Designing a minibinder against bacterial RecF

An exposed methionine, set among arginines and lysines, is the most distinctive residue of this site on RecF, a bacterial DNA replication and repair protein. The binder is a 75-residue miniprotein that faces it with two helices. Nothing here has been assayed: all structures and effects on binding are a model's predictions.

Target sequence: MKFKAIGVSNYRNIKLARLNLDADRVFLLGRNGQGKTNLLEAIGYVTSLRAFRARENEILLGPESGQAEIVYEIEHEEFEDSEARVLIKRKGKEVSLDGEAVRRASDFVGRFPAVTLSSEDLNIVRGSPGGRRRFIDTFLCGIDREYYVALQRYQKCVQERNALLKRGSSMELMRPFEAELIGPALAVIRKRDSVISELGSMASRFYETLSGSAEAIGVDYKPNAYPDDEDAYRAMLDRNRKRDEIMHSTSKGPHRDDFELTLNGRSATDFASDGQQRSIALSLAFATIAYWRERFGVCPALLIDDVLGELDPVRRERFWNALDESIQLIATGTELPDAASGKEWLVYRVEDGVFVKE

Starting binder: NENEERKEELKERFEELLEKFIEVAGLIIEFLEKNSNGGDDDDEEDEEILEDLMEFAKELAMDMIEVIEQYLKAF

In silico complex, binder last:
Amino acid sequence: MKFKAIGVSNYRNIKLARLNLDADRVFLLGRNGQGKTNLLEAIGYVTSLRAFRARENEILLGPESGQAEIVYEIEHEEFEDSEARVLIKRKGKEVSLDGEAVRRASDFVGRFPAVTLSSEDLNIVRGSPGGRRRFIDTFLCGIDREYYVALQRYQKCVQERNALLKRGSSMELMRPFEAELIGPALAVIRKRDSVISELGSMASRFYETLSGSAEAIGVDYKPNAYPDDEDAYRAMLDRNRKRDEIMHSTSKGPHRDDFELTLNGRSATDFASDGQQRSIALSLAFATIAYWRERFGVCPALLIDDVLGELDPVRRERFWNALDESIQLIATGTELPDAASGKEWLVYRVEDGVFVKE
Amino acid sequence: NENEERKEELKERFEELLEKFIEVAGLIIEFLEKNSNGGDDDDEEDEEILEDLMEFAKELAMDMIEVIEQYLKAF
């Protein structure tokens, strides 16, 4: 798929912007703090109706009103030319496709895939379990509508249960949330377990090109808990109730999961150099794109937030060699890409939320 | 201004994580003080609870470090 245009109003520091994106390579050039990342975030919002840096809608809204709007023009392999319109509110969002309202956000998620790579993603090996969960959930929510729904329901139920635990509420008040979270929790665990090792295998295909060395990447699912069925899950919650009361939080479940990244079967955290860890992160990003192409016949756009400047010149050249020419790339940075990219760039200079074609 | 908005967002995130970390650290201290005075019953279950609290505190600390790193990049 390919972004042809975007219109943005009252989104973060962007009062009003309209950009032509109809090129294989688009670059948002500007000093830090000018709005390039905010626009890239807005572009990527279409995939799963969430921002890659945001936890709540309120932080996405500009000062002018309680609403932000994003309009997309997209060329798609199956759906052809499409117009998507998203209205972001303090609570909730509205989506229309070709002028027709979309009743459920879950019916839209994954329709227009974009893969985002940020500087946070480069630290996936050394970073927190939360960062690894975010990467995996962003991928799975995009490719699996049922996973998206299960994850949202699970997270909401855990949040409500945690609030009751902090108040010292009775078991009877918690039971409805416990009953409701079990099905979604098992769905999340099963999907993570079924897909994650495949992602590691696909990432290994890109690692030699990106690192200069033929080594195998593994992604090992480390579930916090692995109950076989709903009865086992319920028994686990019961067994841990006193623990959860002491902790003022839910101690067991997929919200506490981790994923171990390995290089030739060894822990990447302990044995991979900083350069190898960056090559693993890049390889995982390309693996998610390959998964979309091979499983769905759709080529995602690749959105890169200031990552190219963090790569040494050798790794940056290898990045260009690994990038398939059919992939639309939209990138941000403080300096223009070098000639090694091999393509002409559509460049916008960014100043204070204003975007001007160069 | 994107940088000022991002800095404020990261500051709020950090404050939320710090509040949770202080609460968890307080629970760890209370747990240790109670059990050091109370003796030997349920030592295996007590070790598991302490381990879970320590893992939670560790993850919060790692999340706080990541927020600090992002904040430094916004300068």

Every mutation is in the binder, and each mutant is compared with the parent sequence, meaning the best design up to that point.

Mutant 1. What do Arg13Leu and Leu27Thr, both in helix 1, do together? Prediction: They are expected to reduce affinity greatly. In the parent sequence, Arg13 lies against target Arg55 despite their like charges, and Leu27 rests on target Met247 and His248. The mutant cannot be placed reliably on RecF, so its contacts cannot show which mutation is responsible. Neither is kept.

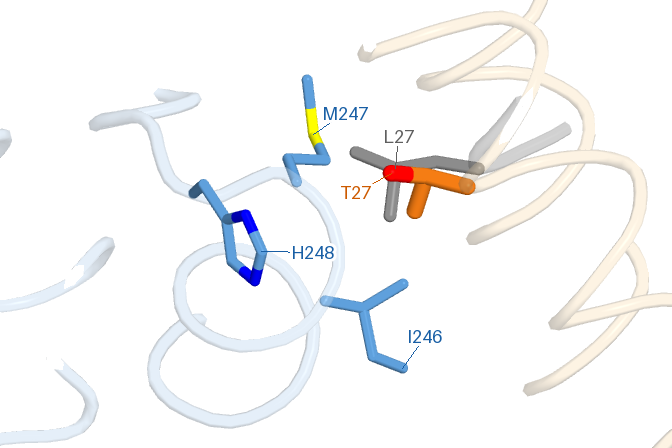
Leu27Thr near target Ile246, Met247 and His248, with the old side chain gray, the new one orange and target residues blue. These views use one predicted model apiece and draw its polar contacts as dashes; some don't hold up in repeat predictions, and the text doesn't count them.

Mutant 2. How does Glu59Asp, in helix 2, affect binding? Prediction: It is predicted to weaken binding sharply and is discarded. Binder Glu59 lies on target Pro129 and forms salt bridges with target Arg133 and Arg256, whereas the aspartate version has no dependable binding mode. The charge is unchanged, which suggests that glutamate's extra methylene is needed to reach the arginines.

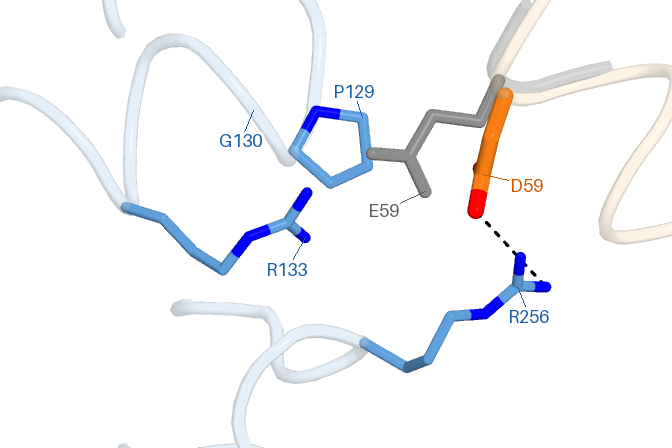
Glu59Asp beside target Pro129, Arg133 and Arg256.

Mutant 3. What follows from Asn1Ser, at the amino terminus, with Glu59Leu? Prediction: The mutant ranks far worse, and the parent sequence stands. Binder Asn1 only grazes target Gly33, while Glu59 pairs with two target arginines, as leucine cannot. Losing that charge is the likelier cause, although the mutations come together and the mutant's placement is uncertain.

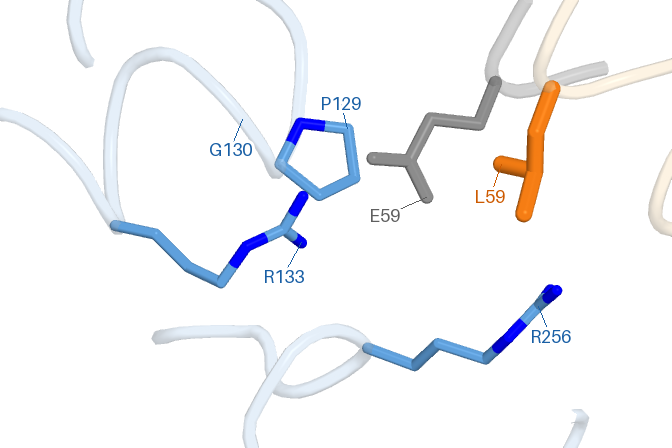
Glu59Leu with target Pro129, Arg133 and Arg256.

Mutant 4. What is the effect of Val24Gln in helix 1? Prediction: It is expected to enhance affinity and is carried forward. Neither valine nor glutamine makes a lasting contact with RecF at this stage, and the only other difference is that binder Glu66 no longer packs against target Ser128. The contacts do not explain the gain.

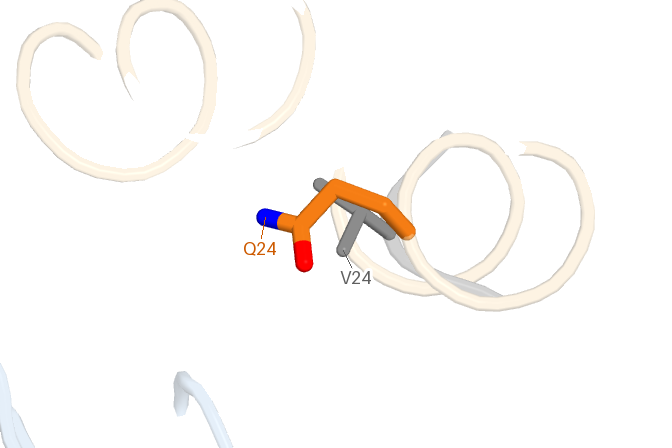
Val24Gln, with no target residue near enough to be drawn.

Mutant 5. How do Leu53Met and Glu66Asp, both in helix 2, fare? Prediction: The pair is predicted to strengthen binding, and both enter the parent sequence. Binder Leu53 touches only target Met247, while the longer, flexible methionine also reaches target Ile246. Binder Asp66 gives up contact with target Gly127 but keeps the hydrogen bonds to the backbone and side chain of target Ser128. Elsewhere, binder Asp52 settles against target Arg243, and binder Glu69 gains a hydrogen bond to target Asn123. Fuller coverage of the nonpolar patch may help, but neither mutation can be credited alone.

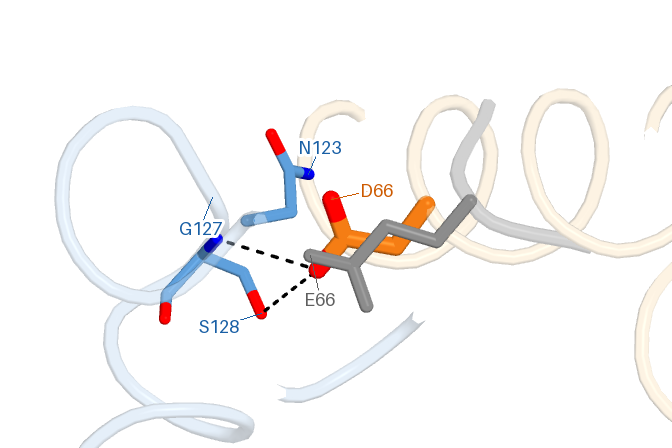
Glu66Asp beside target Asn123, Gly127 and Ser128.

Mutant 6. What happens with Arg6Lys and Leu27Phe in helix 1? Prediction: This combination ranks far worse and is dropped. Binder Arg6 lies along target Arg53 and forms a salt bridge with target Glu120; lysine, lacking the broad guanidinium group, holds neither. Binder Phe27 keeps leucine's contact with target His248 but loses target Met247. Packing also disappears between binder Asp52 and target Arg243, and between binder Met53 and target Ile246, so the ring may be unsettling its neighbors. Either mutation could contribute.

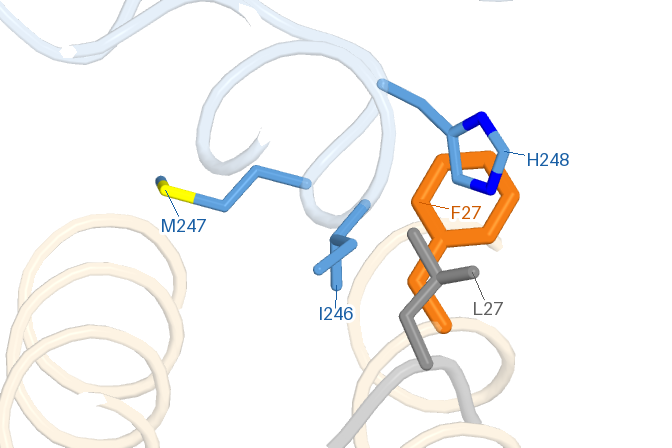
Leu27Phe near target Ile246, Met247 and His248.

Mutant 7. What about Glu2Val in helix 1 with Asp52Lys in helix 2? Prediction: They are expected to reduce affinity severely, and neither is retained. Binder Glu2 hydrogen-bonds to the backbone of target Gly33, Gln34, Gly35, Thr37 and Asn38, while binder Asp52 forms salt bridges with target Arg243 and Lys252. No trustworthy complex emerges for the mutant. Valine's side chain cannot accept hydrogen bonds, and lysine would face two positive charges, so both are plausible causes.

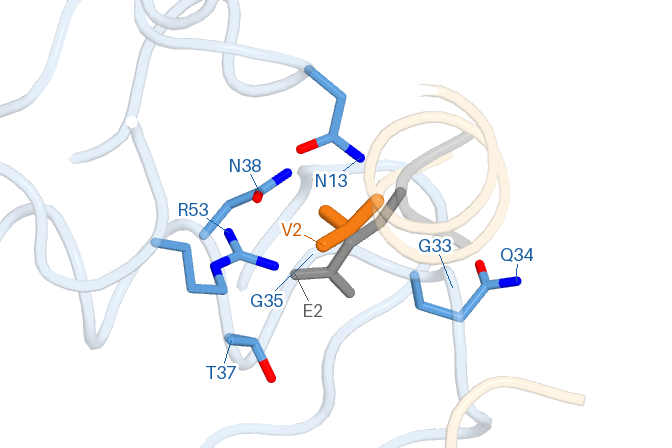
Glu2Val laid onto the earlier design's pose, near target Gly33, Gln34, Gly35, Thr37 and Asn38.

Mutant 8. How does the binder respond to Asn1Asp plus Glu9Arg in helix 1? Prediction: The mutations are predicted to weaken binding and are set aside. Binder position 1 loses its faint touch on target Gly33. Binder Arg9 still rests on target Ile59, but the salt bridge to target Arg12 becomes a meeting of like charges, and binder Arg6 loses its hold on target Arg53 and Glu120. Repulsion is a reasonable explanation, though it is not tested separately.

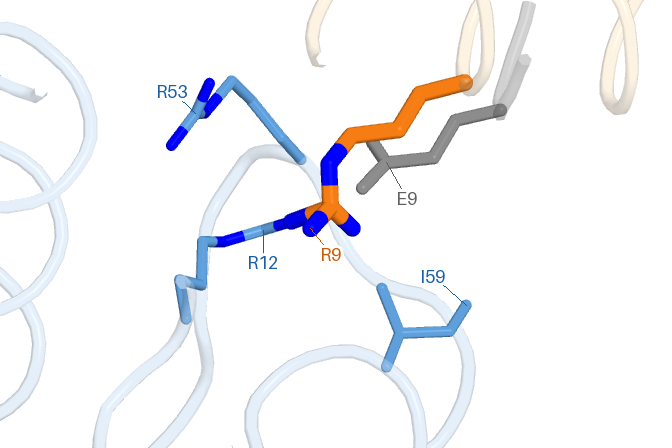
Glu9Arg with target Arg12, Arg53 and Ile59.

Mutant 9. What does Phe56Tyr do in helix 2? Prediction: It ranks about the same, so phenylalanine stays. Either ring sits against target Met247 and Arg256, and the added hydroxyl finds no target partner. New contacts elsewhere, including a hydrogen bond from the backbone of binder Phe75 to target Asn32, bring no evident benefit.

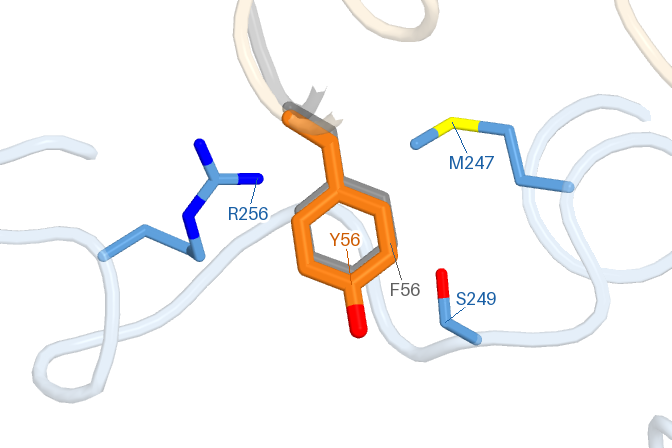
Phe56Tyr beside target Met247, Ser249 and Arg256.

Mutant 10. What results from Glu16Trp and Leu27Phe in helix 1? Prediction: The mutant ranks worse and is not adopted. Binder Glu16 forms a salt bridge with target Arg55, whereas tryptophan finds no stable contact. Binder Phe27 again touches target His248 without Met247, and binder Asp52 and Met53 lose the same packing as in mutant 6. The repetition suggests that leucine fits better, although Leu27Phe is never tried alone.

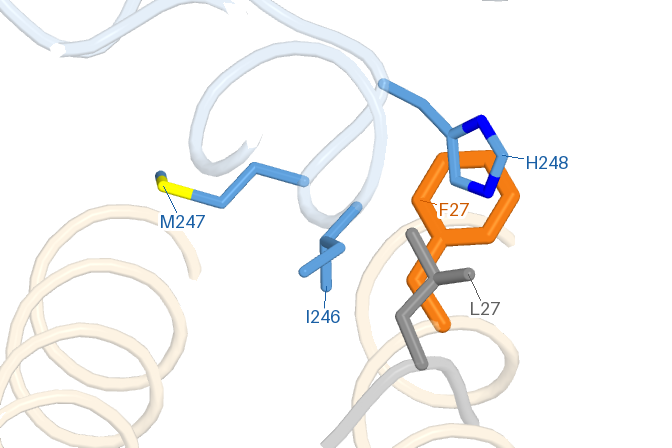
Leu27Phe with target Ile246, Met247 and His248.

Mutant 11. How do Glu59Ala and Asp66Gln in helix 2 affect binding? Prediction: They are predicted to weaken it greatly, leaving the parent sequence unchanged. Binder Ala59 loses target Pro129, Arg133 and Arg256. Binder Gln66 preserves the hydrogen bonds to target Ser128 and adds contact with target Gly127, though other links lapse, including that from binder Glu69 to target Asn123. Given mutant 2, the missing glutamate is the likelier cause.

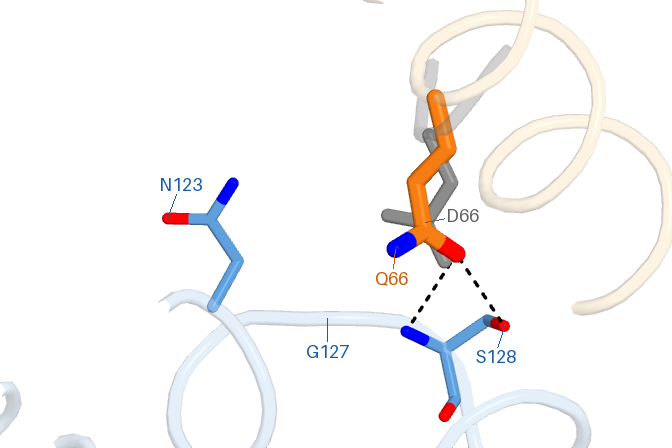
Asp66Gln near target Asn123, Gly127 and Ser128.

Mutant 12. What is the effect of Lys73Arg, near the end of helix 2? Prediction: Affinity is expected to stay much the same, and lysine remains. Both side chains lie against target Ser119 and form a salt bridge with target Glu310, although arginine lacks lysine's hydrogen bond to that serine's backbone. Either positive group appears to serve.

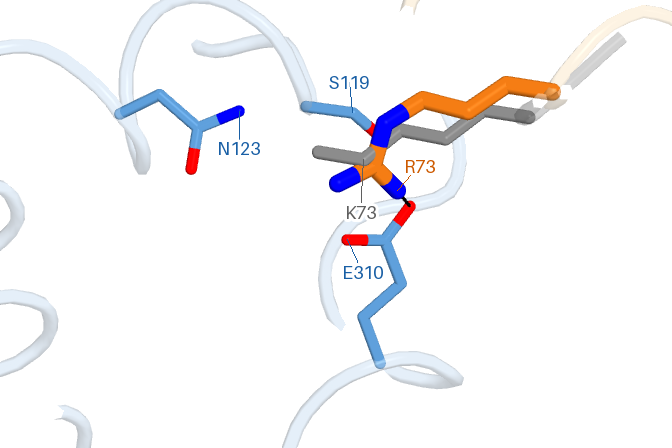
Lys73Arg beside target Ser119, Asn123 and Glu310.

Mutant 13. What do Asp43Pro and Glu48Ser, early in helix 2, do together? Prediction: They are expected to enhance affinity, and both are carried forward. Binder position 43 has no persistent target contact before or after. At binder position 48, a salt bridge with target Arg243 becomes a hydrogen bond, which does not obviously explain a gain. Proline might steady the start of the helix, or removing two acids might ease repulsion within a very acidic stretch of the binder.

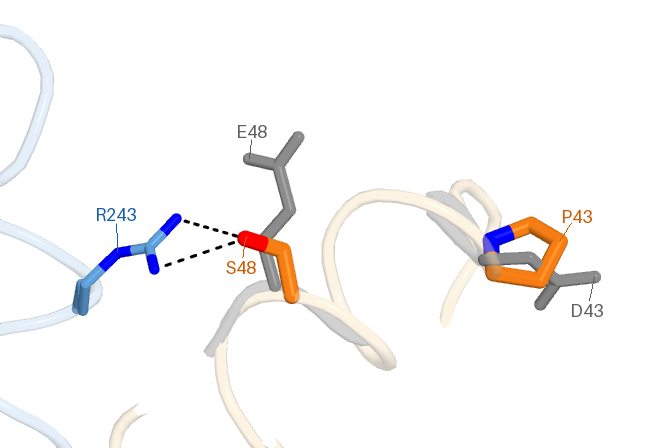
Glu48Ser and Asp43Pro, shown with target Arg243.

Mutant 14. How do Phe56Tyr and Lys73Arg fare together in this new parent sequence? Prediction: The mutant ranks about level, and neither mutation is kept. Binder Tyr56 covers target Met247 and Arg256 as phenylalanine does, and binder Arg73 retains lysine's contacts with target Ser119 and Glu310. Added packing between binder Glu23 and target Lys166 makes no apparent difference.

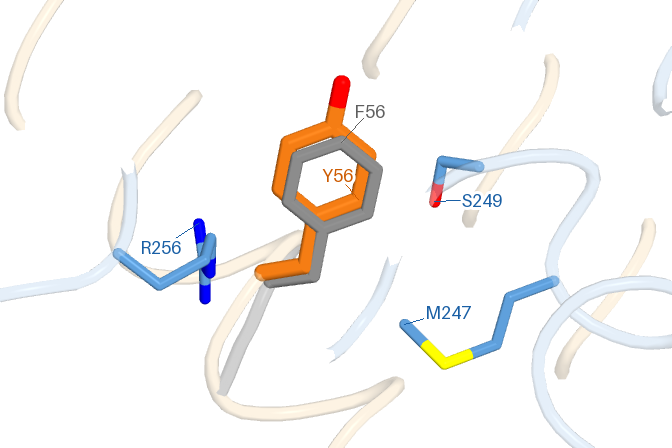
Phe56Tyr near target Met247, Ser249 and Arg256.

Mutant 15. What does Lys73Arg do alone in this parent sequence? Prediction: Binding is predicted to be essentially unchanged, so lysine stays. The contact with target Ser119 and the salt bridge to target Glu310 both persist, again suggesting that the two bases are interchangeable here.

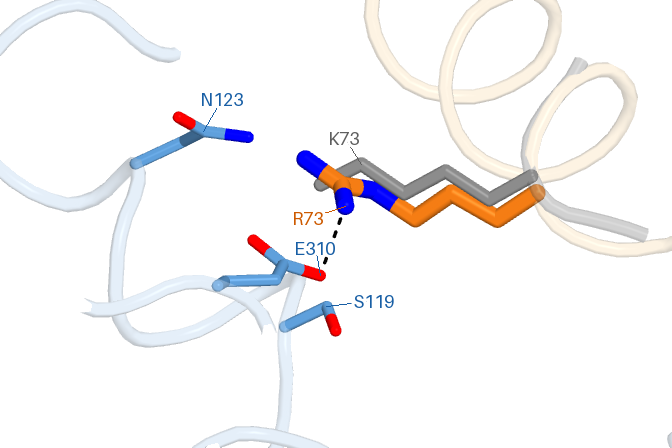
Lys73Arg with target Ser119, Asn123 and Glu310.

The best design overall is mutant 13, which carries Val24Gln, Asp43Pro, Glu48Ser, Leu53Met and Glu66Asp. It ranks far better than the starting binder, and its interface is modelled with confidence. In this complex, binder Gln24 hydrogen-bonds to the backbone of target Met247, a contact not seen when that mutation first appears.

Final binder: NENEERKEELKERFEELLEKFIEQAGLIIEFLEKNSNGGDDDPEEDESILEDMMEFAKELAMDMIDVIEQYLKAF

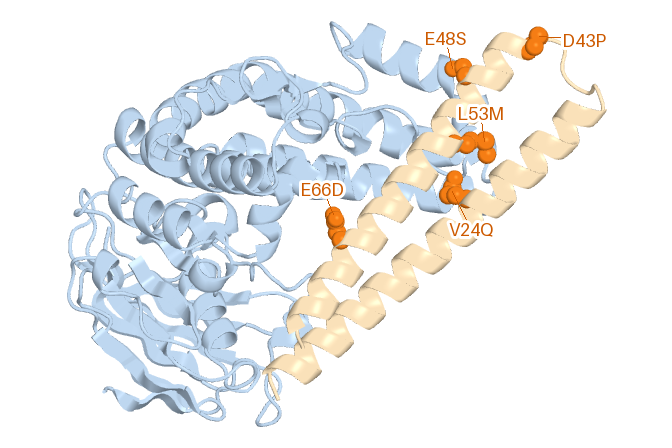
The whole final complex, with the target pale blue, the binder pale orange and side chains that differ from the start as orange spheres.

The predictions favor a binder that meets RecF's basic residues with well-placed acids. The clearest case is binder Glu59, which seems to need both its charge and its length to bridge target Arg133 and Arg256. Paired mutations also support keeping binder Glu9 opposite target Arg12, binder Asp52 by target Arg243 and Lys252, and binder Glu2 against the target backbone around Gly35.

Around target Ile246 and Met247, the favored binder side chains are nonpolar: leucine at 27, methionine at 53, and the ring of phenylalanine or tyrosine at 56. The predictions also favor glutamine at binder position 24, arginine at 6, a hydrogen-bond partner for target Ser128 at 66, and either lysine or arginine at 73. They argue against shortening or neutralizing binder Glu59 and, less directly, against reversing the interface acids' charges, making position 2 nonpolar or placing a bulky ring at 27.